Fitting a nanobody to ketohydroxyglutarate aldolase

How can one protein cover a surface where small nonpolar side chains lie beside both positive and negative charges? That is the problem at this site on ketohydroxyglutarate aldolase from Actinophytocola sp. Nonpolar groups favor burial, while charged groups need water or a suitable partner. Every structure and outcome here is computed, so the rankings reflect predictions rather than measured affinities.

The target sequence is: MVGQDWSRLPDQSRRSGVEHVLVSVADEALAEMSAVVDALRRAGLAVTEVLPSVGVVTGTVDSDTMPSLSAVPGVLAVEPDRGIQLPPPDSPVQ

The starting nanobody is: EVQLVESGGGVVQPGGSLRLSCVASRILSDDDVMAWYRQTPGNQRDWLATIFDPEYIVYADSVKGRFTVSRDNAKNTVYLQMNSLRPEDTALYYCRDEPDKYWGQGTLVTVSS

Here is the predicted structure of the unmutated complex.
């Protein structure tokens, strides 16, 4: 519509972000942890550590790919570790 | 580096349909995770769908039931079938080979009466 400048988007050099992320795996998927990790890796996660007893996978990923990581079967949440201080909304809703 | 070319955009009326194509410069296989996004100026890119393999495709809630992703590896192509289009679907649409490739030009979809 008016005021929209489609020529400014996307910027081919703007993506600079490698994000450190913490991926939480849902309890019902813990038995399939290796399959979840494999799917995360195929979706672009460079895995740093797998903590199967607590259902956590850490690693690095391009910031634009975070929604695809969240879509992996068995993933409960993807949280940026670096610079993000937003815990799960435990306080306001619990 | 992989080149992805989106096509099939155009102007349609509300309720209409379009099928977008994303042609890759390399052979695609079931190991390739492909995604569709869209963007309007001044906004972040909206994730629409990711195809992990032929049997597992996940959609954003805003398009679930209206958009369908498919892949034809023999043609190195991923498709986005868009049905029941609404004015808020007006955007520049992109496909992406994970992970962090440069974004191409996209294909413009305008839904307008």

Residues are numbered sequentially along each chain, not by an antibody scheme. At the start, the binder's CDR2 meets the target's Arg42, Ala71, Val72 and Pro73. Binder Arg96, in CDR3, forms a salt bridge with target Asp62, and the framework rests against target Trp6 and Leu9. Each step alters the running best, initially this design, and is compared with it.

What happens with A35Q+E98D, in CDR1 and CDR3? The variant is expected to be a weaker binder and is set aside. Binder Ala35 originally just grazes target Ser68, and binder Glu98 is similarly peripheral to target Ala43 and Gly44. After one side chain grows and the other shortens, no reliable pose emerges, and those faint contacts do little to explain why.

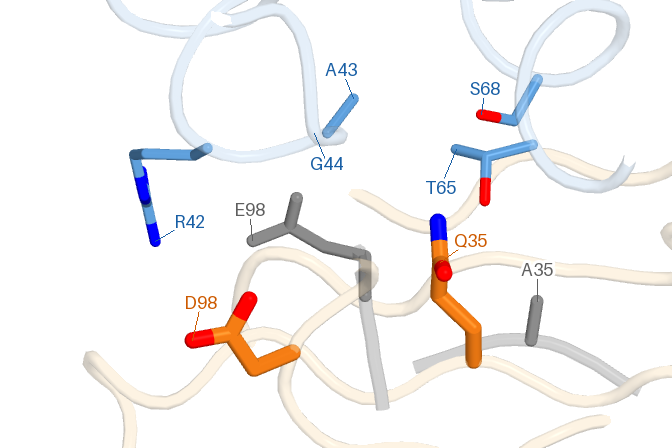
A35Q+E98D near target Ala43, Gly44 and Ser68, with old side chains gray, new ones orange and target residues blue. Dashes in these pictures mark polar contacts in a single prediction; a bond that most other predictions lack is treated as absent in the text.

How does F52L+R96Y fare? A weaker binder is expected here too, so the starting design stays. Binder Phe52 lies against target Ala71 and Val72 and makes a backbone hydrogen bond to Arg42, while binder Arg96 pairs with target Asp62. The variant cannot be placed with confidence. Tyrosine cannot form that salt bridge, a plausible cost, although the two substitutions are not separated.

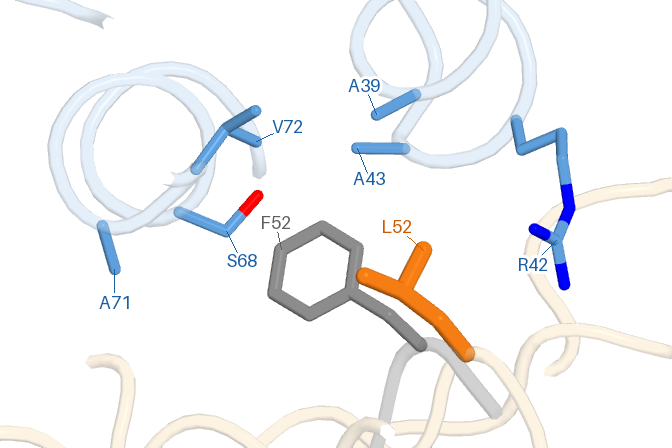
F52L with target Arg42, Ala43, Ala71 and Val72.

What about P99Y, in CDR3? This design is expected to be a stronger binder and becomes the running best. Proline brushes target Gly44, and tyrosine reaches Arg41 and Arg42 as well, but only lightly. Elsewhere, binder Lys101 gains a hydrogen bond to the backbone of target Gly44, and framework contacts rearrange. Proline restricts a backbone, so removing it may help the loop settle.

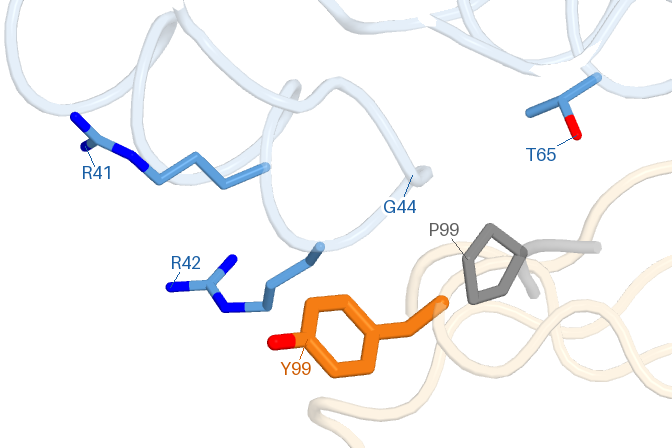
P99Y beside target Arg41, Arg42 and Gly44.

What does F52L+V58L do to CDR2? The pair is expected to make a stronger binder, and both leucines are kept. The pose shifts. Where binder Phe52 lay on target Ala71 and Val72, Leu52 lies on Arg42 and Ala43 and hydrogen-bonds to Arg42 through the backbone. Binder Leu58 extends valine's contact with target Ala71 to include Val72. The leucines appear to divide the nonpolar surface between them.

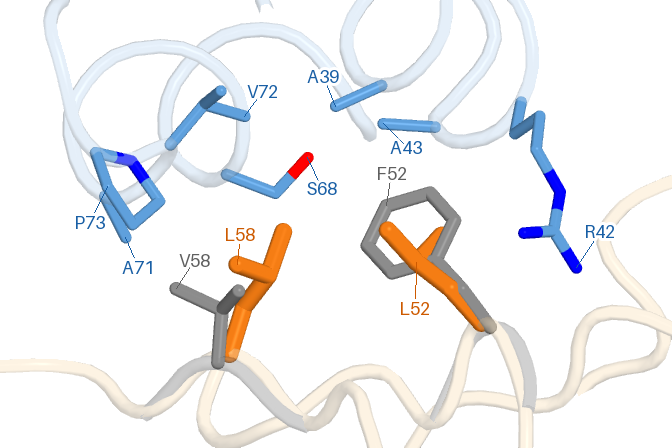
F52L+V58L with target Arg42, Ala43, Ala71 and Val72, the old binder laid onto the new pose.

Does CDR2 have room for the rings of D53W+L58Y? The expectation is a much weaker binder, with no dependable pose, and the running best stands. Binder Asp53 has a salt bridge to target Arg42 that tryptophan cannot make. Tyrosine also brings bulk and a hydroxyl to where binder Leu58 meets target Ala71 and Val72. Either could be costly.

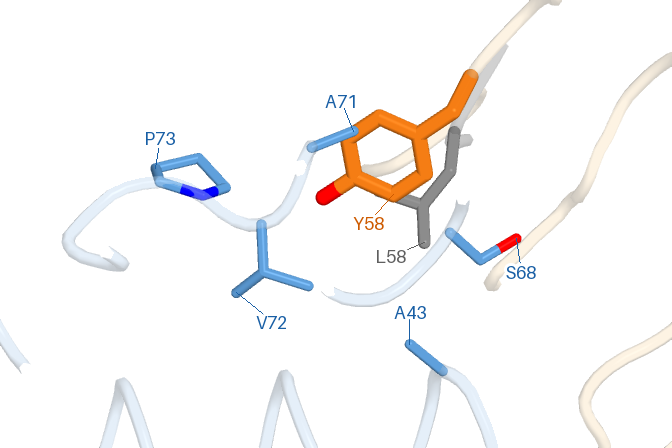
L58Y near target Ala71, Val72 and Pro73.

What comes of Y56H+L58F, in the same region? This variant is expected to be a far weaker binder and is dropped. Binder Tyr56 rests on target Ala39 and Pro73, whereas histidine finds no lasting partner. Binder Phe58 retains leucine's contacts with target Ala71 and Val72 and adds Pro73. Touching more residues evidently need not mean fitting better, though the loss cannot be assigned to either substitution.

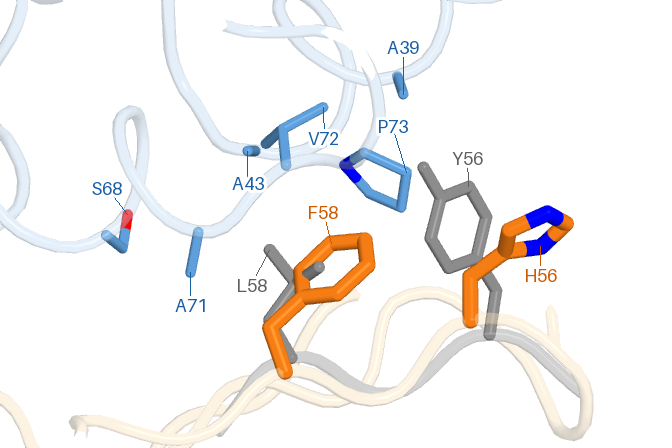
Y56H+L58F with target Ala39, Ala71, Val72 and Pro73.

How does the site respond to Y56R+R96K? A much weaker binder is expected, and neither substitution is kept. Before the change, binder Tyr56 covers target Ala39 and Pro73, and binder Arg96 pairs with target Asp62 and hydrogen-bonds to Thr65. Afterward the pose is uncertain. Lysine may fail to reproduce arginine's spread of hydrogen bonds, or the new arginine may sit poorly near target Arg42.

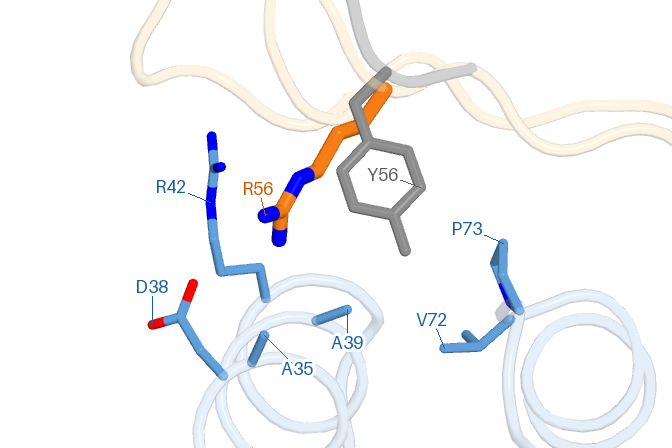
Y56R near target Ala39, Arg42 and Pro73, the variant laid onto the earlier design's pose.

What if side chains are trimmed, with L52A+E98G? The result is expected to be a far weaker binder, without a trustworthy pose, so the running best holds. Alanine lacks the reach of binder Leu52 across target Arg42 and Ala43. Glycine cannot make the side-chain hydrogen bond from binder Glu98 to target Thr65, and it may also loosen CDR3.

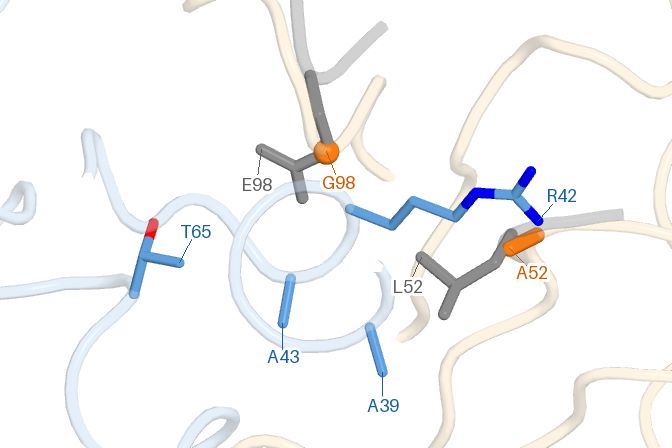
L52A+E98G beside target Arg42, Ala43 and Thr65.

And Y56V+L58G? Again a much weaker binder is expected, and the pair is discarded. Binder Val56 keeps tyrosine's contact with target Pro73 but loses Ala39. Gly58 hardly reaches target Ala71, where leucine covered both it and Val72, and binder Trp47 loses target Ser68 and Ala71. New CDR1 contacts with target Arg42 and Ala43 apparently cannot make up for the thinner nonpolar cover.

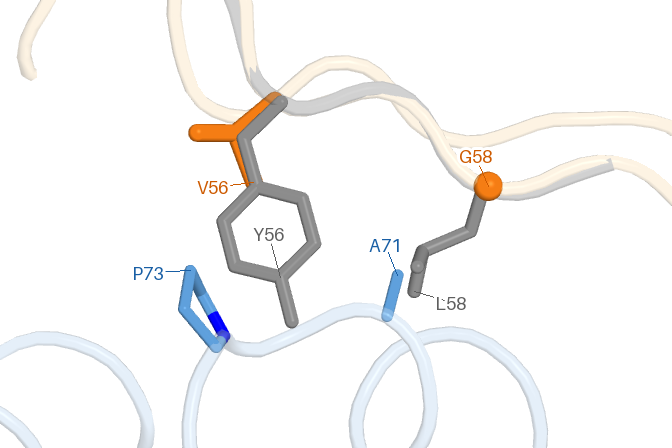
Y56V+L58G with target Ala71 and Pro73, the old binder laid onto the new pose.

What is the effect of Y102R, at the end of CDR3? This single substitution is expected to give a far weaker binder and is not retained. Neither tyrosine nor arginine touches the target consistently, and a contact between binder Gln39 and target Pro10 disappears. Direct contacts explain little, but repulsion from nearby target Arg14 is possible.

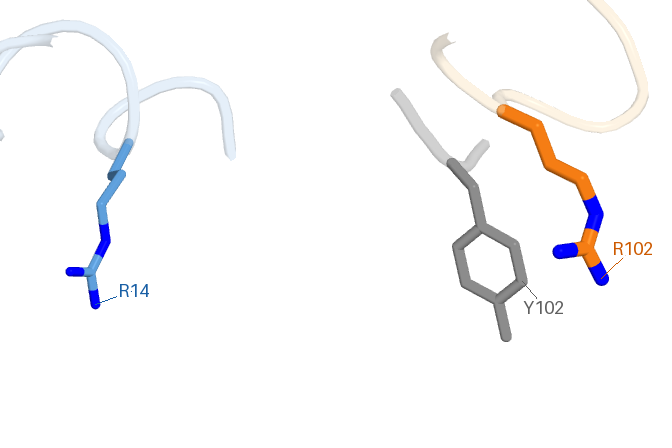
Y102R and target Arg14.

What about the opposite charge, Y102D? The variant is expected to be about as strong a binder as the running best, which stays. Aspartate, like tyrosine, has no stable contact with the target. The ring therefore seems dispensable, which suggests that the previous loss comes from something arginine adds, perhaps its positive charge.

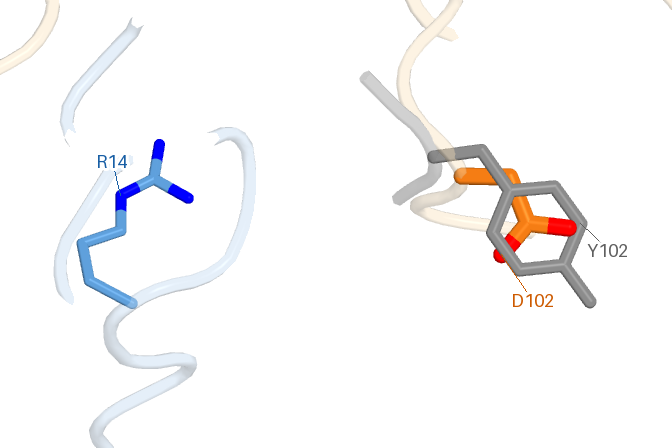
Y102D and target Arg14.

Where does L52Q+D53Y lead? It yields what is expected to be a much weaker binder, and the running best is unchanged. No convincing pose remains. Glutamine puts a polar amide where binder Leu52 covers target Arg42 and Ala43, and tyrosine removes the charge that pairs binder Asp53 with Arg42. Disturbing both ways of holding this arginine may explain the loss.

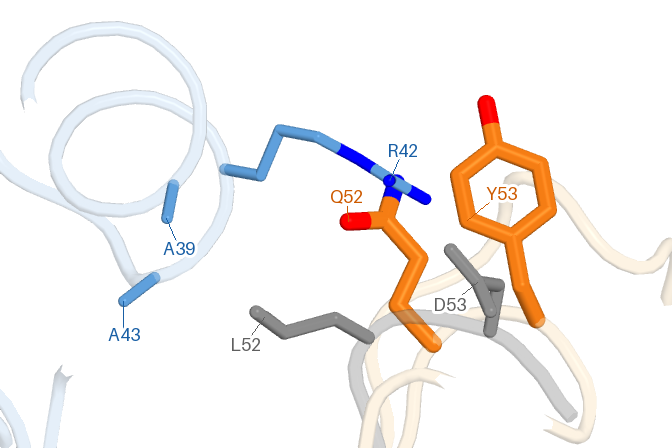
L52Q+D53Y near target Arg42 and Ala43, the variant laid onto the earlier design's pose.

What happens when L52F alone restores the original ring? A far weaker binder is expected, so leucine stays. Phenylalanine touches the same target residues, Arg42 and Ala43, and keeps the backbone hydrogen bond, so these contacts do not explain the difference. The comparison does isolate a preference for binder Leu52 when Leu58 is present, perhaps because a rigid ring fits this arrangement less well.

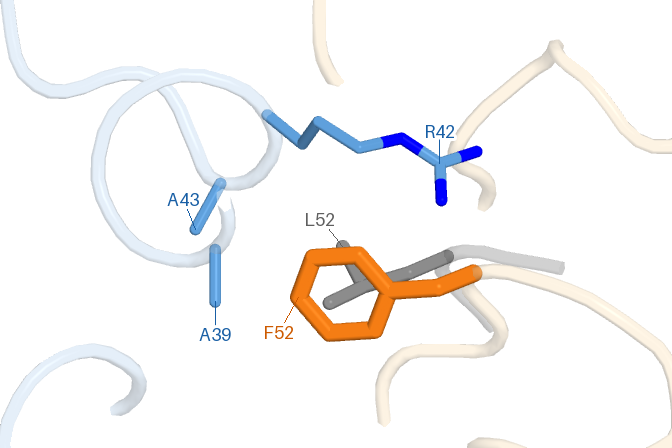
L52F with target Ala39, Arg42 and Ala43.

How much does Y56S matter? The design is expected to be neither a stronger nor a weaker binder, and it is not adopted. Serine gives up the contacts of binder Tyr56 with target Ala39 and Pro73, while binder Pro41 picks up target Gln4. Those tyrosine contacts seem optional. This points toward position 58 in the losses from Y56H+L58F and Y56V+L58G, without proving it.

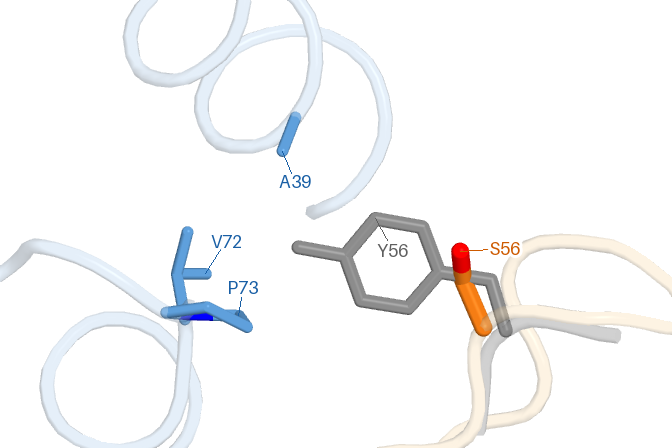
Y56S near target Ala39, Val72 and Pro73.

What follows from Y56L+E98I, spanning CDR2 and CDR3? This variant is expected to be a stronger binder and takes over as the running best. Binder Leu56 keeps target Pro73 and lets go of Ala39. Binder Ile98 trades glutamate's hydrogen bond to target Thr65 for packing against Ala43, whose methyl group suits a nonpolar neighbor. Binder Trp103 also gains a backbone hydrogen bond with target Gln12, although binder Arg45 loses a salt bridge to target Asp64.

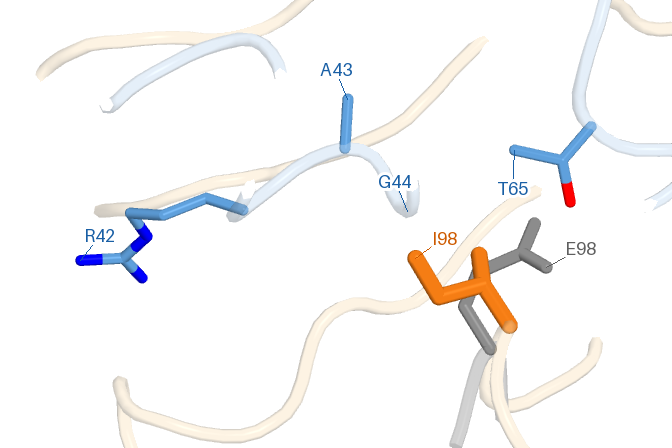
E98I beside target Arg42, Ala43 and Thr65.

What do the smaller side chains of I98V+Y99T bring? An equally strong binder, or nearly so, is expected, and the running best remains. Binder Val98 only skims target Ala43 and Thr65, and Thr99 loses tyrosine's light contacts. Binder Asp53 parts from target Arg42, while binder Arg45 regains target Asp64, so losses and gains may balance. The tolerance of threonine fits the idea that P99Y helps by removing proline.

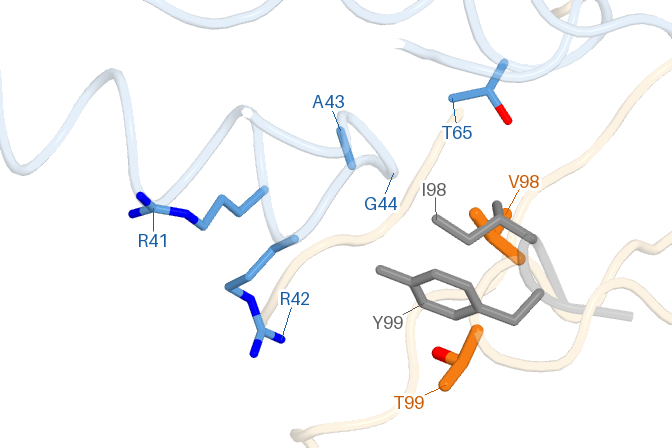
I98V+Y99T with target Arg42, Ala43, Gly44 and Thr65.

What does returning to tyrosine with L56Y do? The variant is expected to be a comparable binder, and leucine is retained. Binder Tyr56 recovers target Ala39 alongside Pro73, while binder Leu58 loses target Ser68. Since undoing Y56L makes so little difference, E98I probably supplies the gain from that pair.

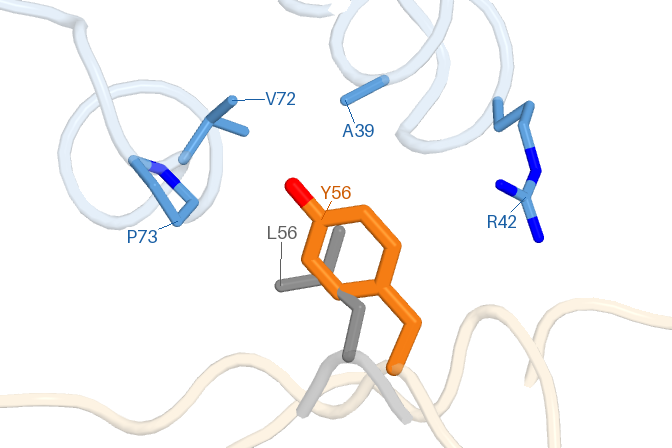
L56Y near target Ala39 and Pro73.

The best design overall carries F52L+Y56L+V58L+E98I+P99Y. It has a confidently modelled interface and is expected to be a far stronger binder than the starting nanobody.

Its sequence is: EVQLVESGGGVVQPGGSLRLSCVASRILSDDDVMAWYRQTPGNQRDWLATILDPELILYADSVKGRFTVSRDNAKNTVYLQMNSLRPEDTALYYCRDIYDKYWGQGTLVTVSS

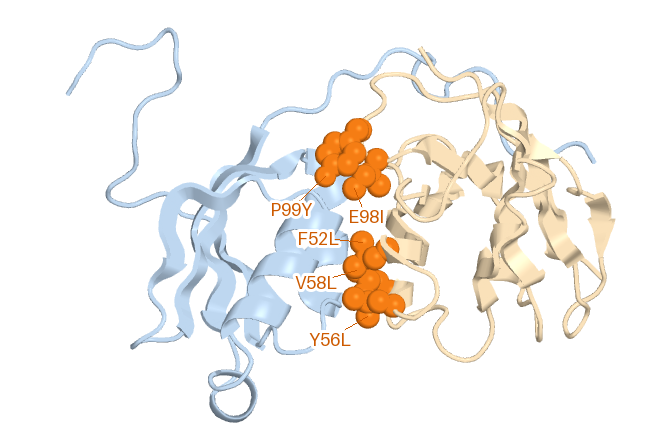
The whole final complex, with the target pale blue, the binder pale orange and side chains that differ from the start as orange spheres.

So what does this target want? The predictions favor medium-sized aliphatic side chains over its small nonpolar residues: binder Leu52 on target Arg42 and Ala43, Leu58 on target Ser68, Ala71 and Val72, and Ile98 on target Ala43, with valine apparently tolerated at 98. They also favor keeping binder Asp53 opposite target Arg42, and binder Arg96 opposite target Asp62 and Asp64, although neither is changed alone and the Asp53 salt bridge can lapse without a net cost.

The binder's framework supplies much of the rest, though its residues go untested. Pro41, Leu92 and Leu108 meet target Trp6, Tyr37 and Trp103 meet target Asp64, and Trp47 meets target Pro67, Ser68 and Ala71.

Binder position 56 accepts serine, leucine or tyrosine, and position 99 does better with tyrosine than proline. The clearest things to avoid are arginine at 102 and phenylalanine at 52 alongside Leu58. On the evidence of paired substitutions, the predictions also disfavor alanine or glutamine at 52, rings at 53, and either rings or glycine at 58.